Designing a minibinder for a bacterial DUF86 domain-containing protein

Target sequence: MLPSLKNDLMYLLNILECIEKIILYSADCAGAEDFFEKNEQMNFNATLNLLTNIGENVGKISKELKQIYSDVDWSLIKSFRNRVVHDYINIDTFMVFDIITNDLKMLRGTIMNIVGIELDKGSFDTEEYEVAKKSFYYRHIKFN

Starting binder: NDDDDAAGGTAAALVRRAIAIVARILERLAIFLYNQAQNNGGEEAEFYRQLLERTLSALEDVLQ

All structures and binding outcomes here come from computation, not experiment.

Binder A12, in the second helix, touches target Q67. Is A12Y predicted to strengthen or weaken binding?

Result: Neither; predicted binding stays about the same. Tyrosine also meets Q67, apparently adding little. The starting binder remains the best design so far.

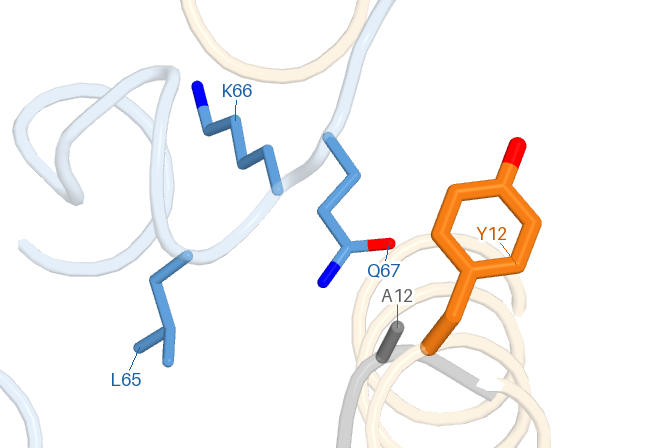
A12Y near target L65, K66 and Q67, with the old side chain gray, the new one orange and target residues blue. In every panel, a dashed line is a polar contact in that particular model; the text counts only contacts that most of the models share.

The next variant combines A12R with F47W, in the third helix, where phenylalanine touches target N45. Is it a better predicted binder?

Result: Yes, and both swaps carry forward. R12 has no lasting target contact, while W47 reaches N45 and L48. The larger ring may add useful packing, though neither swap is tested alone.

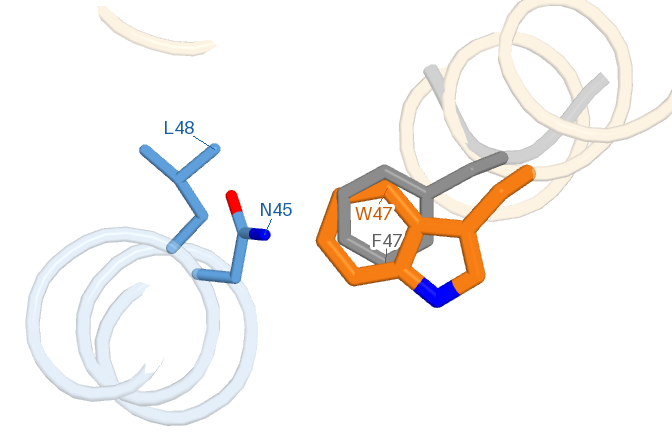
F47W beside target N45 and L48.

Binder L63, near the chain's end, grazes target W74. Would L63N be expected to outcompete the best design so far?

Result: No, it would plausibly lose, so leucine stays. Asparagine touches target V72, W74 and I77, but a polar amide probably suits these hydrophobic neighbors poorly.

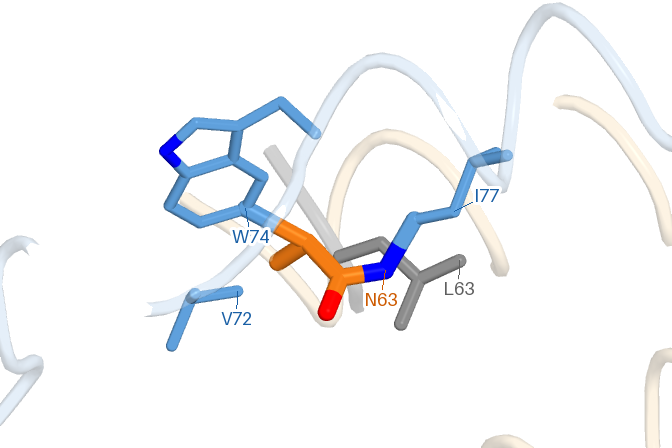
L63N with target V72, W74 and I77.

Binder L33 brushes target L48, and binder L59 has no consistent partner. How would L33F with L59M change the modelled interaction?

Result: Hardly at all, and neither is kept. F33 rests against L48, and M59 against target I77 and F80. Binder T55 loses its hydrogen bond to target T52, perhaps offsetting these gains.

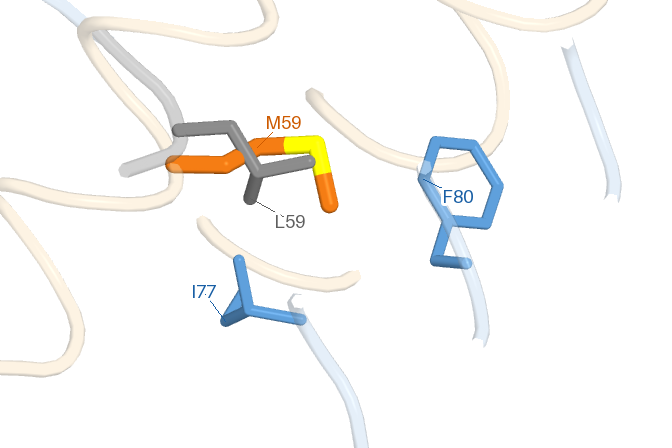
L59M near target I77 and F80.

In the second helix, binder L14 touches target T110, N113 and I114; in the third, V62 touches target V58. Is L14M with V62I predicted to strengthen or weaken binding?

Result: Neither, and the pair is set aside. Both residues keep the same partners, consistent with exchanging similar hydrophobic side chains.

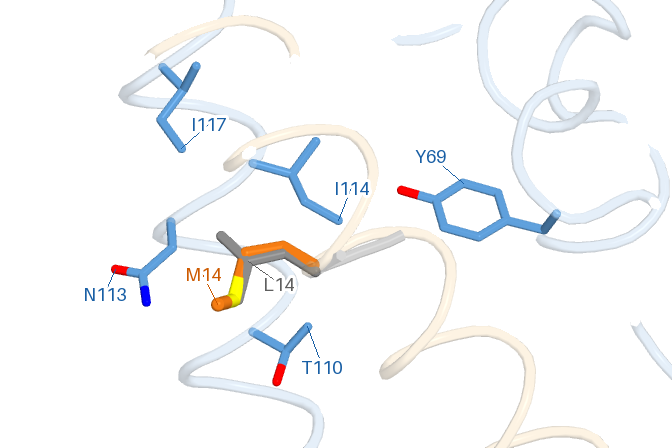
L14M beside target T110, N113 and I114.

Binder A58, in the third helix, lies against target G55 and E56. Does A58G make a better predicted binder?

Result: No, a poorer one, so alanine stays. Glycine only skims G55. Removing the methyl group probably costs a close fit and makes the helix more flexible.

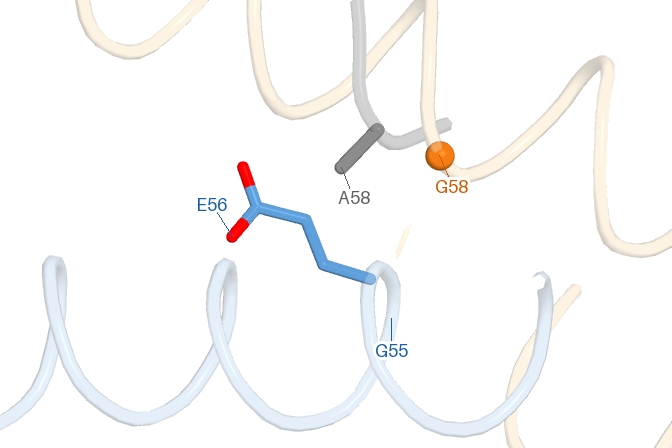
A58G opposite target G55 and E56.

Binder L29, in the second helix, meets target L51, while binder E60 has no regular contact. Would L29K with E60Y be expected to outcompete the best design so far?

Result: No, it would plausibly lose by a wide margin and is discarded. The modelled placement is too uncertain to assign contacts. Burying lysine's charge beside L51 is a possible cause, but E60Y may contribute.

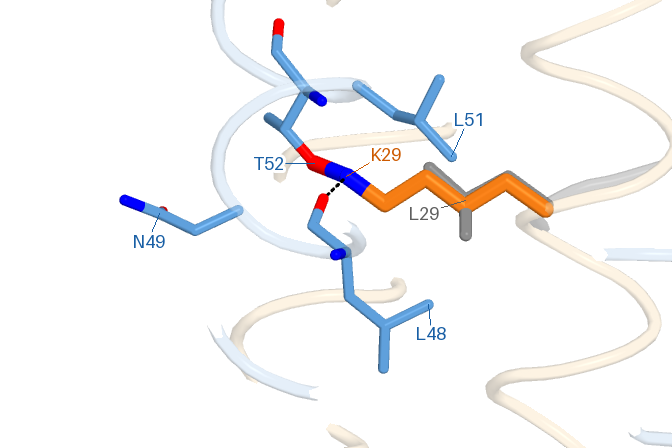
L29K near target L48, N49, L51 and T52.

In the second helix, binder E27 touches target F80 and forms a salt bridge with target R83; binder R28 touches target M95 and bridges to D98. How would E27D with R28N change the modelled interaction?

Result: They would weaken it, and are dropped. D27 keeps F80, and N28 meets target I91 and M95. Both salt bridges disappear, which may explain the decline.

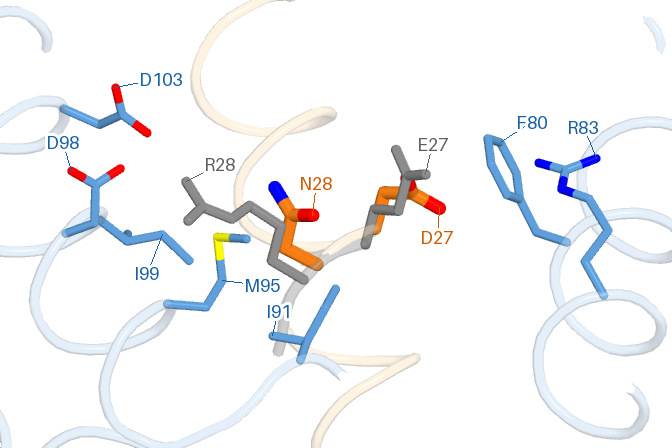
E27D and R28N with target F80, R83, I91, M95 and D98.

Binder R54, in the third helix, hydrogen-bonds to target N49 and N53, touches T52 and forms a salt bridge with E56. Is R54S, with E27T at the F80 and R83 contact, predicted to strengthen or weaken binding?

Result: Predicted to weaken it greatly, so neither is kept. S54 merely grazes T52, and T27 target V84. These short, uncharged side chains probably cannot replace the lost polar links; their separate costs are unknown.

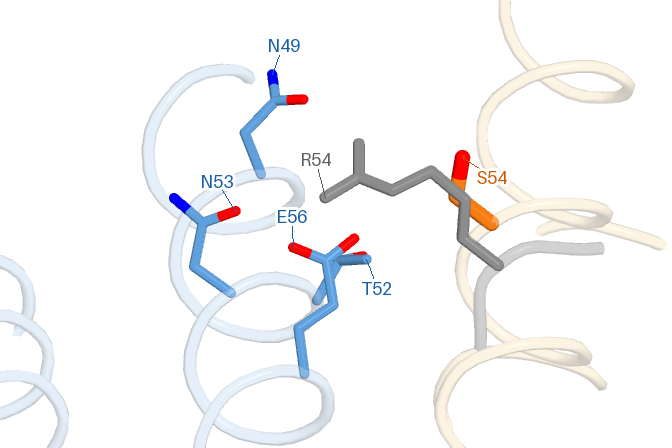
R54S facing target N49, T52, N53 and E56.

Binder L14 still lies against target T110, N113 and I114. Does L14Q make a better predicted binder?

Result: Yes, and it becomes the best design so far. Glutamine keeps those contacts and hydrogen-bonds to N113. Its amide probably suits this partly polar patch in a way leucine and methionine cannot.

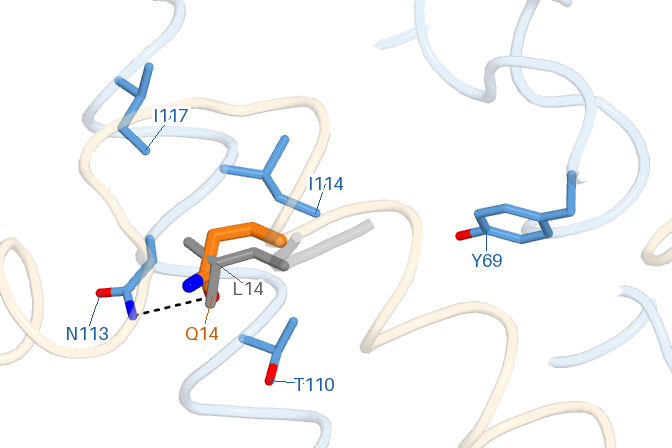
L14Q beside target T110, N113 and I114.

Binder R24, in the second helix, forms a salt bridge with target D103, and binder A58 sits against target G55 and E56. Would R24Y with A58M be expected to outcompete the best design so far?

Result: No, it would plausibly lose and is rejected. Y24 touches target F80 and D103 without the bridge, M58 also reaches target T52, and binder E27, A30 and I31 lose F80. Lost charge pairing or crowding could be responsible.

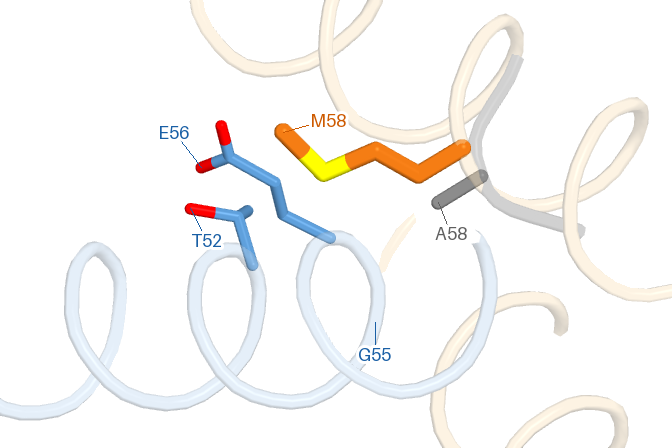
A58M opposite target T52, G55 and E56.

Binder A11, in the second helix, touches target I117; A45, in the third, has no stable target contact. How would A11P with A45G change the modelled interaction?

Result: They would weaken it, so both alanines stay. P11 retains I117 and G45 gains nothing, while binder Q14 loses its hydrogen bond. Proline and glycine both tend to destabilize helices, a plausible explanation.

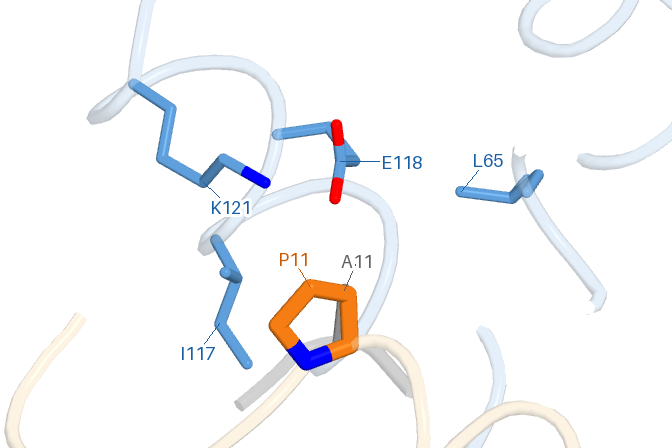
A11P near target L65, I117, E118 and K121.

Binder N35, late in the second helix, touches and hydrogen-bonds to target D92. Is N35H predicted to strengthen or weaken binding?

Result: Predicted to strengthen it, and the swap carries forward. Histidine leaves D92 for Y88 and I91 in the same target loop, and binder F32 also gains I91. Ring packing apparently outweighs the lost hydrogen bond.

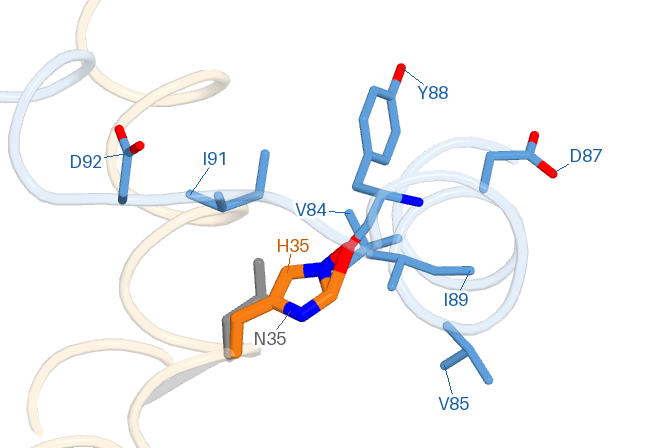
N35H near target Y88, I91 and D92.

Binder E27 now touches only target F80. Does E27M make a better predicted binder?

Result: No, a poorer one, so glutamate stays. Methionine reaches target L76 as well as F80, but binder H35 loses target I91. A negative charge may be more useful near target R81 and R83 than added hydrophobic contact.

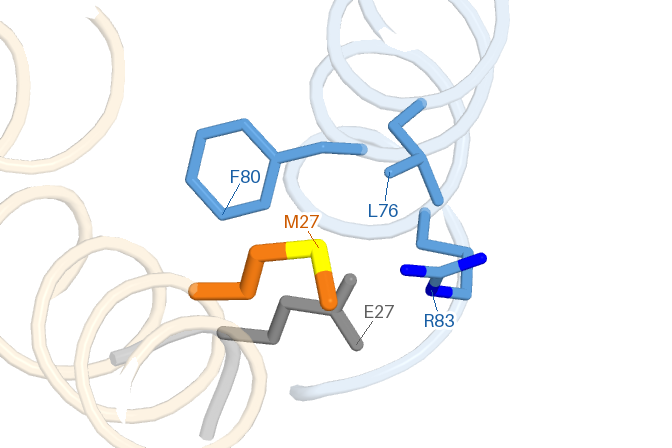
E27M with target L76, F80 and R83.

Another variant pairs E27K, at that F80 contact, with A58I, facing target G55 and E56. Would it be expected to outcompete the best design so far?

Result: No, it would plausibly lose badly and is dropped. K27 finds no lasting partner, I58 adds target T52, and binder Q14 and R54 lose hydrogen bonds. Repulsion from target arginines and crowding by isoleucine are both possible causes.

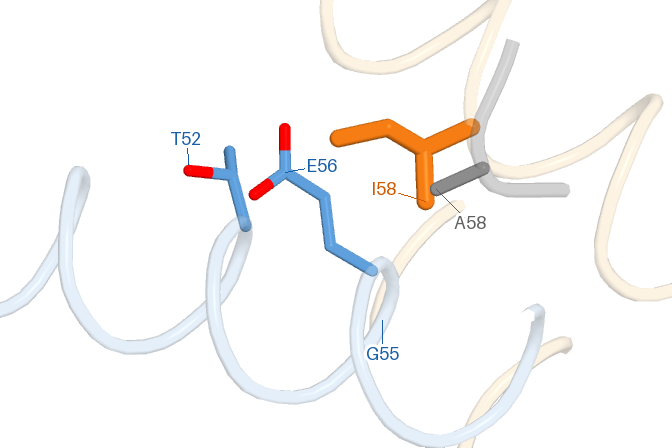
A58I opposite target T52, G55 and E56.

Binder A18, in the second helix, lightly touches target L107, T110, I111 and I114. Binder R28 meets target M95, D98 and I99, with a salt bridge to D98. How would A18L with R28L change the modelled interaction?

Result: Very little, and neither is kept. L18 settles against L107, I111 and I114, while L28 retains M95 and I99. Fuller hydrophobic packing may balance the lost bridge.

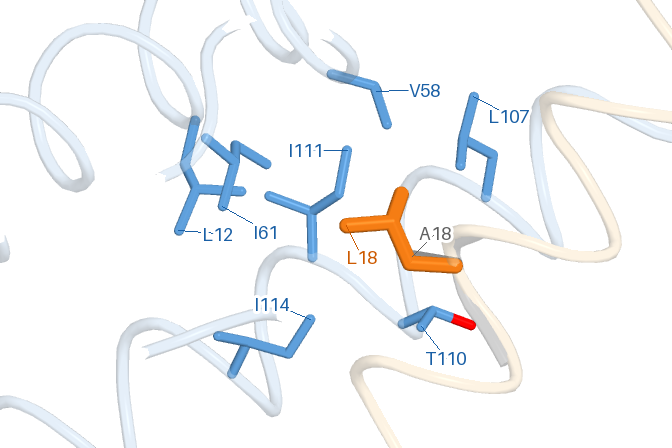
A18L among target L107, T110, I111 and I114.

Binder E27 touches target F80, and binder I31, a turn along, touches target F80, V84, Y88 and I91. Is E27D with I31A predicted to strengthen or weaken binding?

Result: Predicted to strengthen it, and both carry forward. D27 meets target R81 and V84, A31 keeps Y88 and I91, and binder R28 gains Y88. Smaller side chains may let the helix settle differently. Since E27D also appears in a weaker variant, its effect may depend on its neighbors.

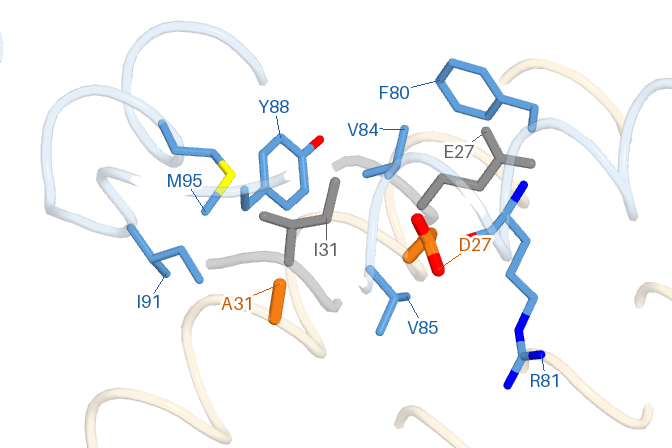
E27D and I31A with target F80, R81, V84, Y88 and I91.

The best design overall carries A12R, L14Q, E27D, I31A, N35H and F47W. It is predicted to bind far better than the start, with a confidently modelled interface.

Final binder: NDDDDAAGGTARAQVRRAIAIVARILDRLAAFLYHQAQNNGGEEAEWYRQLLERTLSALEDVLQ

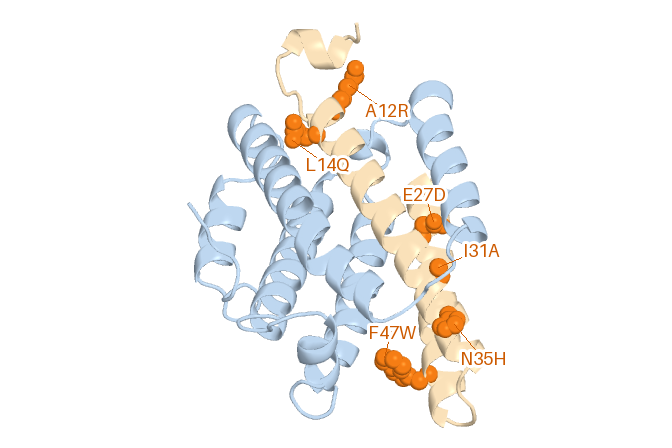
The final complex, with the target pale blue, the binder pale orange and changed side chains as orange spheres.

For this target, the predictions favor two helices presenting hydrophobic side chains supported by polar links. Binder V15, I21, V22, I25, L29 and F32 cover target residues including I114, L107, I99, L51 and F44. Single swaps support glutamine at binder position 14 for target N113, histidine at 35 for the loop around target I91, alanine at 58 against target G55, and leucine at 63 near target I77.

Less directly, the predictions favor tryptophan at binder position 47, a small residue at 31, an acidic one at 27, and arginines at 24 and 54 facing target D103 and E56. Arginine at 28 pairs with target D98 but may be replaceable. They argue against glycine at 58, asparagine at 63 and methionine at 27 and, from paired swaps only, against lysine at 27 or 29, bulk at 58 and helix-breaking residues at 11 and 45.